The starting design is a 113-residue nanobody that sits against a helix and the adjoining loop of bacterial porphobilinogen deaminase, touching them with all three complementarity-determining regions (CDRs).

Target sequence: MLSPLNHKLTEMAVRAERAFLRRLEGGCQVPIAAHASFHEGGLTLAGMVAELDGRNVVRGEVLGSGEEAEELGVRLAEELLARGADNILRNIYGK

Starting design: QVQLQESGGGLVQPGGSLRLSCAASGTGAKIRLMGWYRQAPGKERELVASITSYGNTYYAESVEGRFTISRDNVKNTLYLQMNSLKPEDTAMYYCRDILRDSWGQGTQVTVSS

Here is the predicted structure of the unmutated complex.
């Protein structure tokens, strides 16, 4: 009996989201969100980091294979950090 | 543990090309997410390009269309082909194993007339 494809896809999506969130090391007070979903043949991960006052938002998206889910999560986190999410996080945590 | 050694830097005229290499050694596990970073004098280190173990690439806006990141998984080597070089590309270039947070010692690229 073959395993359902949807279960495997869900595990890959969660892995990407968790890798993103874990790399950013955000606590519950930090507006950080991630959402991964599958399209035909690929994984899309969207993510964002925002200041508590809503003034600055850094967001992005990566596409790739579900087989590289963890790498995509970390890559997106690093892209957002390079584009100003590092400043947002420093401001929230007091540098 | 992974150890990273960059090479291929040098002095080049504007519009020229260079190819950087980064050899990875000392690891019992294959390298996965890799990147090139650069640091110009007086500036913070910035991400230039990255590549996953499946070949999925990212480029900073400042180098898009001019730089190409690639890898050779047999030789365990990361490359950066840099074309149409500008004086603004002058920096120390570093290879990074992003998941392990391991850095090479850097190779200097200088673009001047």
């Amino acid at each position: 009996m073959l395993s359902p494809l949807n279960h495997k896809l869900t595990e890959m999506a969660v892995r990407a989201e968790r890798a993103f969130l874990r790399r950013l090391e955000g606590g519950c007070q930090v507006p950080i969100a991630a959402h991964a979903s599958f399209h035909e043949g690929g994984l899309t991960l969207a993510g964002m980091v925002a200041e508590l006052d809503g003034r600055n938002v850094v967001r992005g998206e990566v596409l790739g294979s579900g087989e590289e889910a963890e790498e995509l999560g970390v890559r997106l986190a690093e892209e957002l950090l390079a584009r100003g999410a590092d400043n947002i996080l420093r401001n929230i945590y007091g540098k | 543990q992974v150890q990273l050694q960059e090479s291929g830097g040098g002095l080049v005229q504007p519009g020229g090309s260079l190819r950087l290499s980064c050899a990875a050694s000392g690891t019992g596990a294959k390298i996965r997410l890799m990147g090139w970073y650069r640091q110009a004098p007086g500036k913070e280190r910035e991400l230039v390009a990255s590549i996953t173990s499946y070949g999925n690439t990212y480029y900073a806006e400042s180098v898009e269309g001019r730089f190409t990141i690639s890898r050779d998984n047999v030789k365990n080597t990361l490359y950066l082909q840099m074309n149409s070089l500008k004086p603004e590309d002058t920096a120390m270039y570093y290879c990074r194993d992003i998941l392990r947070d391991s850095w090479g010692q850097g190779t200097q690229v200088t673009v001047s007339s």

Every structure and binding effect described here is predicted by computation, not measured. Residues are numbered sequentially along each chain, not by an antibody scheme.

In CDR1, Arg32 forms salt bridges with target Glu70 and Glu71, while Leu33 lies against target Glu71, Val74 and Arg75. CDR2 supplies hydrogen bonds to target Leu63, Glu68, Glu71 and Arg75. In CDR3, Arg96 and Ile98 meet target Glu78, and Leu99 rests on target Val74. Each variant is made from and compared with the best design so far, the incumbent.

## Variant 1: p.Tyr54Phe

With p.Tyr54Phe in CDR2, the nanobody is predicted to bind much more weakly. Tyr54 lies against target Glu67 and Glu68, whereas the variant has no reliable placement. Removing the hydroxyl may leave a large, wholly nonpolar ring poorly suited to this acidic loop.

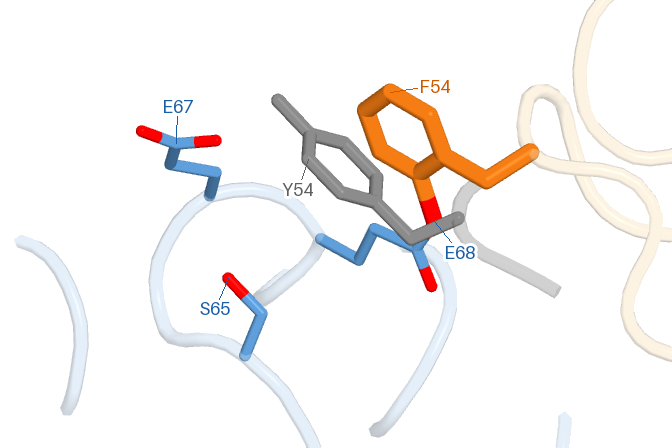
p.Tyr54Phe is shown with the old side chain gray, the new one orange, and target Ser65, Glu67 and Glu68 blue. Dashes in these pictures mark polar contacts in a single prediction; the text counts only contacts that most of the models share.

## Variant 2: p.Leu99Phe

The predicted effect of p.Leu99Phe in CDR3 is strongly negative. Leucine makes a hydrophobic contact with target Val74, but phenylalanine yields no convincing complex. Its rigid ring may be too bulky for this small patch.

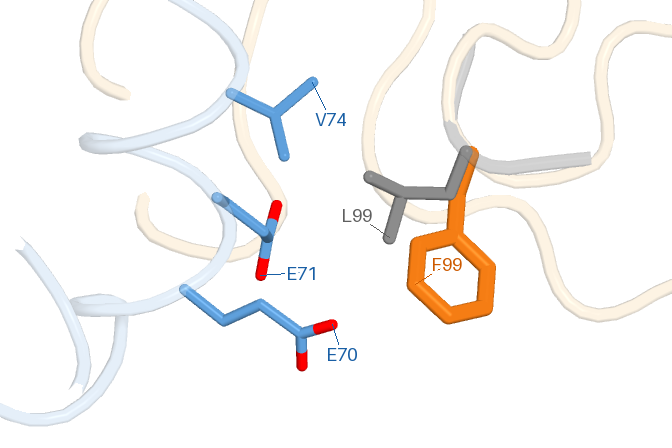
p.Leu99Phe is overlaid on the incumbent's pose beside target Glu70, Glu71 and Val74.

## Variant 3: p.Tyr58Leu

The CDR2 mutation p.Tyr58Leu is expected to reduce affinity sharply. Tyrosine rests against target Arg75 and Glu79; with leucine, the binder's position is uncertain. A branched side chain may be a poor substitute for a flat ring beside arginine.

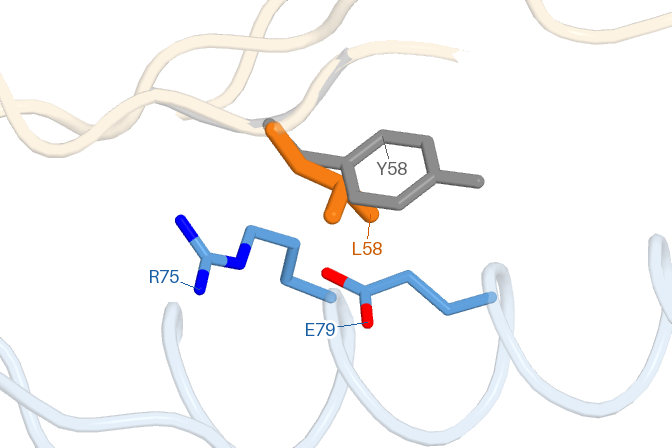
p.Tyr58Leu is overlaid on the incumbent's pose beside target Arg75 and Glu79.

## Variant 4: p.Thr57Trp

Much weaker binding is predicted for p.Thr57Trp in CDR2. Thr57 hydrogen-bonds to target Arg75 through its backbone, which tryptophan could also do, yet no dependable pose emerges. The large indole may disturb the loop.

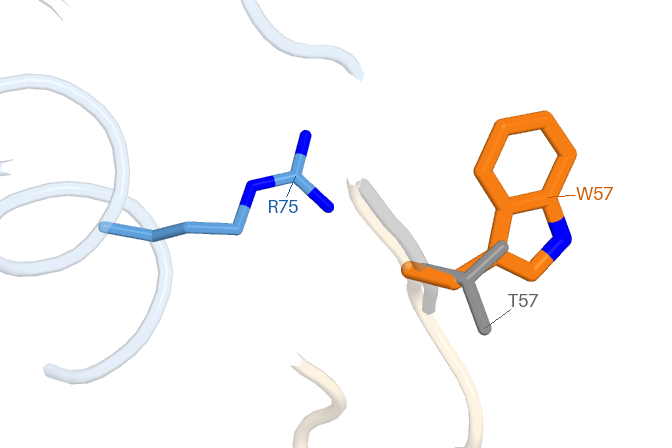
p.Thr57Trp is overlaid on the incumbent's pose near target Arg75.

## Variant 5: p.Tyr58Asp

For p.Tyr58Asp, the predicted effect is strongly negative. The ring that meets target Arg75 and Glu79 is gone, and the variant cannot be placed reliably. Aspartate might attract the arginine, but it offers little packing surface and may repel the glutamate.

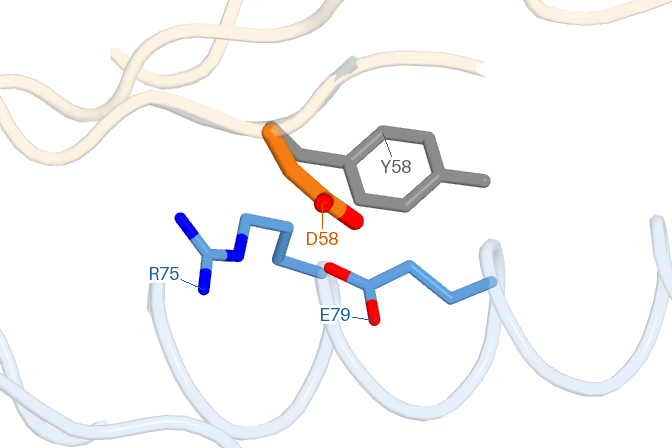
p.Tyr58Asp is overlaid on the incumbent's pose near target Arg75 and Glu79.

## Variant 6: p.Tyr58His

The mutation p.Tyr58His is expected to enhance affinity, and it is carried forward in a new incumbent. Histidine keeps the contact with target Arg75 and gives up that with Glu79. Target Arg75 also gains hydrogen bonds to binder Ser50 and the Asn56 backbone, while losing one to the Thr57 backbone.

Taken with the leucine and aspartate results, this suggests that a flat ring with polar character suits position 58. The smaller ring may let CDR2 settle better around the arginine.

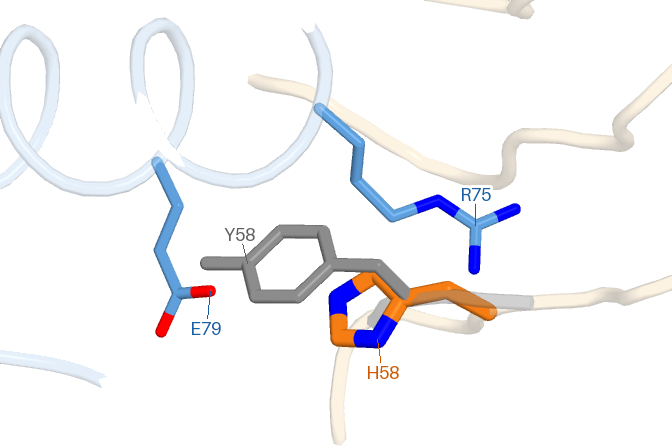
p.Tyr58His is shown with target Arg75 and Glu79.

## Variant 7: p.Arg32Met

A nanobody carrying p.Arg32Met in CDR1 is predicted to bind far more weakly. In the incumbent, Arg32 forms a salt bridge with target Glu70. Methionine is long but uncharged and gives no trustworthy pose, suggesting that length alone is insufficient.

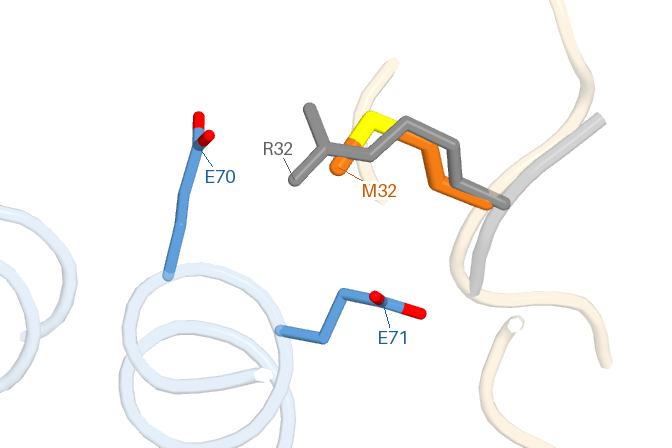
p.Arg32Met is overlaid on the incumbent's pose beside target Glu70 and Glu71.

## Variant 8: p.Arg32Asn

The mutation p.Arg32Asn is expected to reduce affinity greatly. Asparagine cannot reproduce the salt bridge to target Glu70, and the complex is poorly defined. With polar and nonpolar neutral replacements both disfavored, positive charge probably matters here.

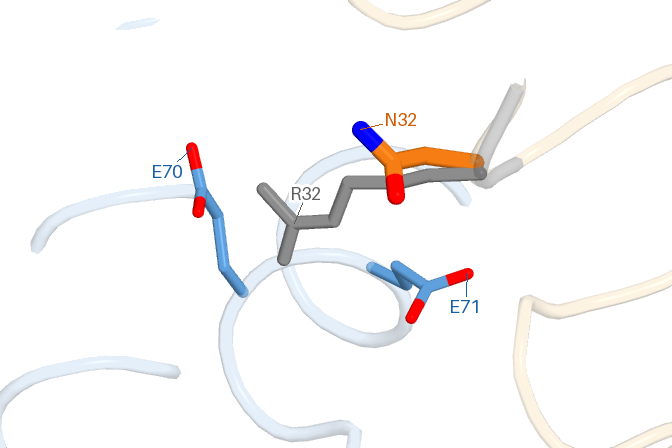
p.Arg32Asn is overlaid on the incumbent's pose near target Glu70 and Glu71.

## Variant 9: p.Leu33Ile

In CDR1, p.Leu33Ile has a strongly negative predicted effect. Leu33 fits against target Glu71, Val74 and Arg75, and its backbone hydrogen-bonds to Glu71. Its isomer gives no clear binding arrangement, perhaps because branching nearer the backbone upsets both interactions.

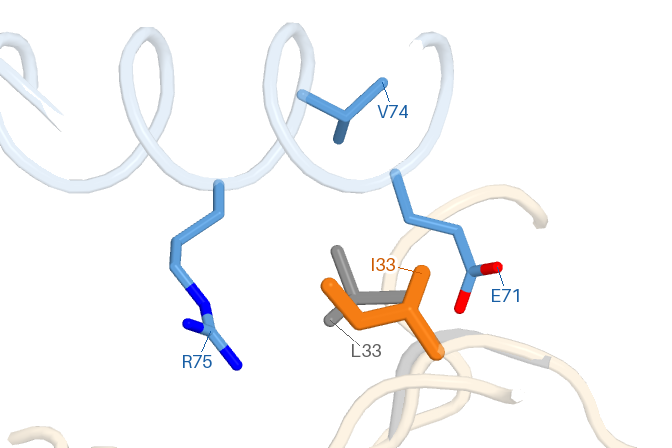
p.Leu33Ile is overlaid on the incumbent's pose with target Glu71, Val74 and Arg75.

## Variant 10: p.Asn56Arg

With p.Asn56Arg in CDR2, predicted binding is much weaker. The incumbent's Asn56 hydrogen-bonds to target Glu68, Arg75 and the Leu63 backbone; the variant has no reliable pose. Arginine is probably too long for this network and may be repelled by target Arg75.

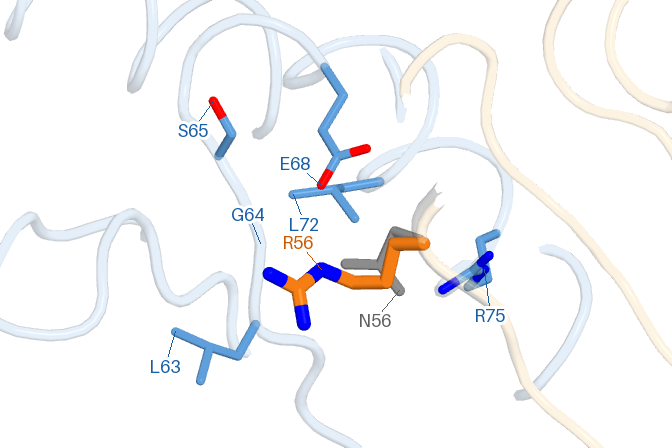
p.Asn56Arg is overlaid on the incumbent's pose with target Leu63, Gly64, Ser65, Glu68, Leu72 and Arg75.

## Variant 11: p.Ser50Trp

A large loss of affinity is expected from p.Ser50Trp in CDR2. Serine hydrogen-bonds to target Arg75, whereas tryptophan leaves the binder's placement unresolved. It removes the hydroxyl and probably crowds the arginine.

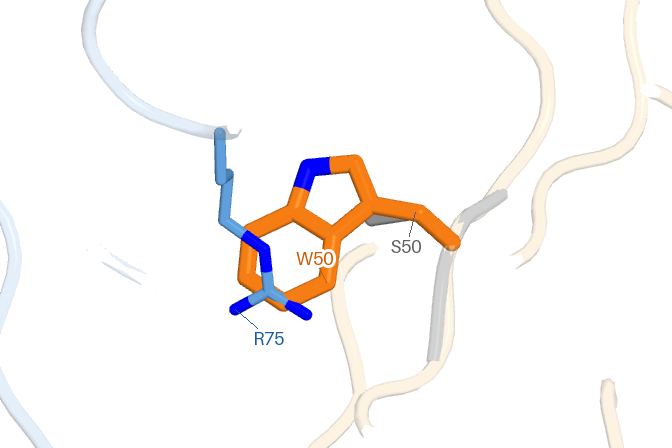
p.Ser50Trp is overlaid on the incumbent's pose beside target Arg75.

## Variant 12: p.Thr57Phe

The predicted effect of p.Thr57Phe is strongly negative. Thr57 now only grazes target Arg75, so direct contacts do not explain why the variant lacks a dependable pose. As with tryptophan, the loop may not accommodate a large aromatic group here.

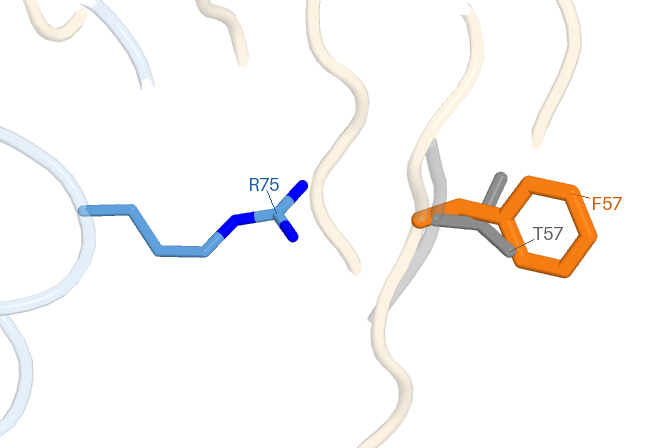
p.Thr57Phe is overlaid on the incumbent's pose near target Arg75.

## Variant 13: p.Asn56Ser

The p.Asn56Ser variant is predicted to bind much more weakly. No convincing arrangement replaces asparagine's links to target Leu63, Glu68 and Arg75. Serine can form hydrogen bonds, but its short side chain probably cannot span these partners.

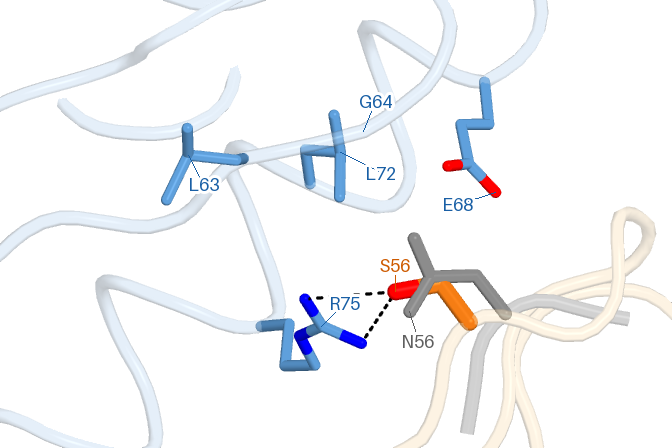
p.Asn56Ser is shown with target Leu63, Gly64, Glu68, Leu72 and Arg75.

## Variant 14: p.Leu33Tyr

Introducing p.Leu33Tyr is expected to reduce affinity severely. Leucine's fit against target Glu71, Val74 and Arg75 gives way to an uncertain pose. Together with the isoleucine result, this suggests that both size and shape are constrained.

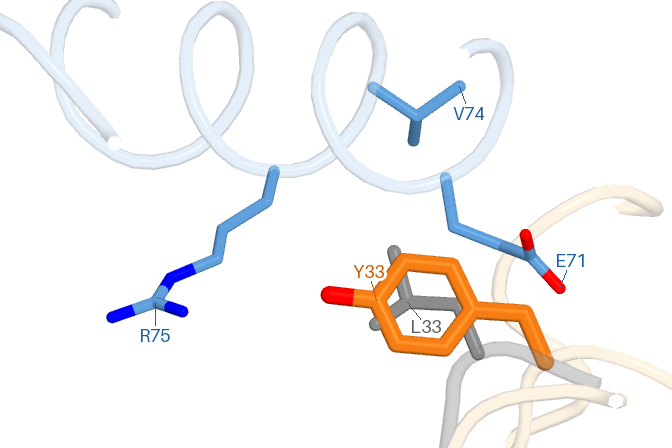
p.Leu33Tyr is shown with target Glu71, Val74 and Arg75.

## Variant 15: p.Arg96Tyr

For p.Arg96Tyr in CDR3, the predicted effect is negative. Arg96 forms a salt bridge with target Glu78, although it lies near the like charge of target Arg23. The variant adopts a different pose, with Tyr96 resting on target Glu40 and Gly41 and hydrogen-bonding to their backbones. The salt bridge may help hold the original pose despite the nearby repulsion.

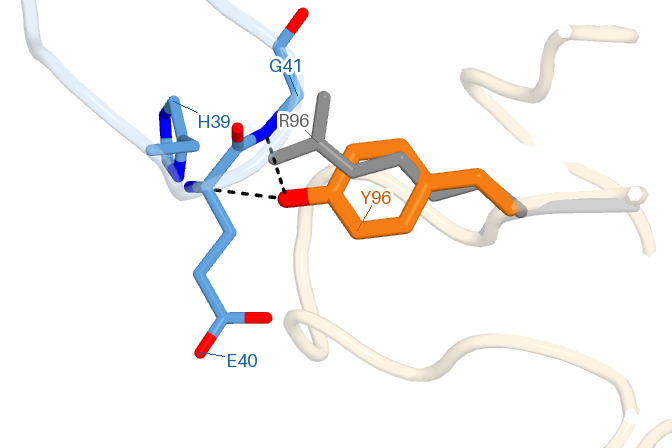
p.Arg96Tyr is shown with target His39, Glu40 and Gly41, with the incumbent overlaid on the variant's pose.

## Variant 16: p.Tyr54Val

With p.Tyr54Val, the nanobody is predicted to bind much more tightly, and the mutation joins p.Tyr58His in the incumbent. Valine keeps the contact with target Glu68 and loses that with Glu67. In CDR3, the backbones of Ile98 and Leu99 gain hydrogen bonds to target Arg23, and Leu99 now also touches target Glu71.

The tyrosine hydroxyl is therefore dispensable, despite the phenylalanine result. One interpretation is that a bulky ring needs a polar tip here, while removing the ring altogether lets the whole binder seat better.

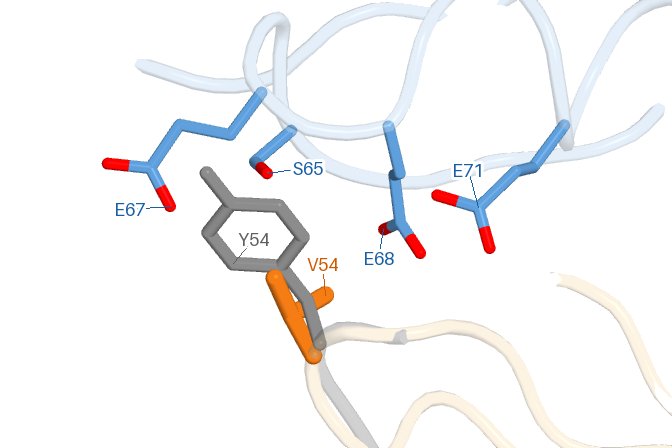
p.Tyr54Val is shown with target Ser65, Glu67, Glu68 and Glu71.

## Variant 17: p.Asn56Gln

The mutation p.Asn56Gln is expected to reduce affinity greatly. Glutamine retains the amide that asparagine presents to target Leu63, Glu68 and Arg75, yet gives no reliable complex. One extra methylene probably moves that group out of register.

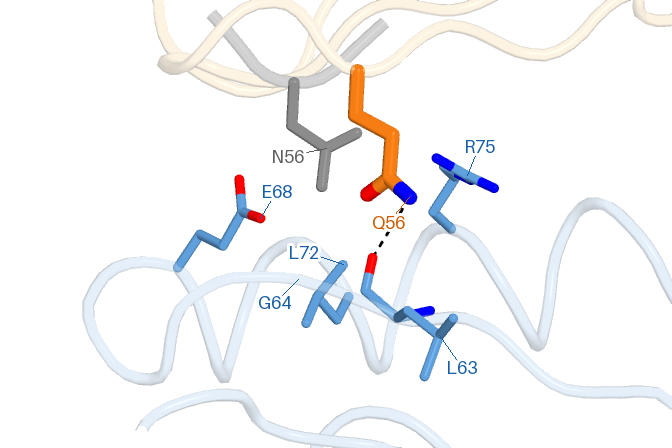
p.Asn56Gln is shown with target Leu63, Gly64, Glu68, Leu72 and Arg75.

## What the predictions favor

The best design overall is p.Tyr54Val + p.Tyr58His. It is predicted to bind far more tightly than the starting design, and its interface is modelled with confidence.

Final design: QVQLQESGGGLVQPGGSLRLSCAASGTGAKIRLMGWYRQAPGKERELVASITSVGNTHYAESVEGRFTISRDNVKNTLYLQMNSLKPEDTAMYYCRDILRDSWGQGTQVTVSS

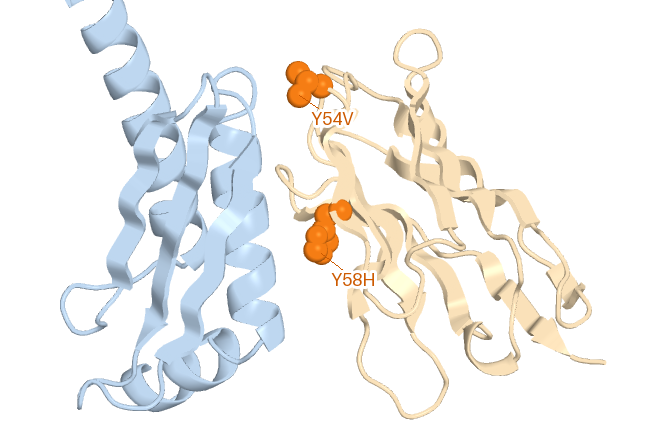
The final complex is shown with the target pale blue, the binder pale orange, and binder Val54 and His58 as orange spheres.

The predictions favor positive side chains at binder positions 32 and 96, paired with target Glu70 and Glu78, and leucines at 33 and 99 against target Val74. In CDR2 they favor compact polar residues, with Ser50 bonding to target Arg75 and Asn56 linking target Leu63, Glu68 and Arg75. Binder Thr52, Ser53 and Ile98 also carry the interface, although no variant tests them.

The predicted gains come from smaller side chains at the margins: valine at binder position 54 and histidine at 58, which is no longer a notable contact in the final model. Both bring new hydrogen bonds elsewhere in the interface. The predictions argue against large aromatics at binder positions 33, 50, 57 and 99, phenylalanine at 54, leucine or aspartate at 58, and loss of either arginine. They also disfavor even conservative changes to the branching of Leu33 or the length of Asn56.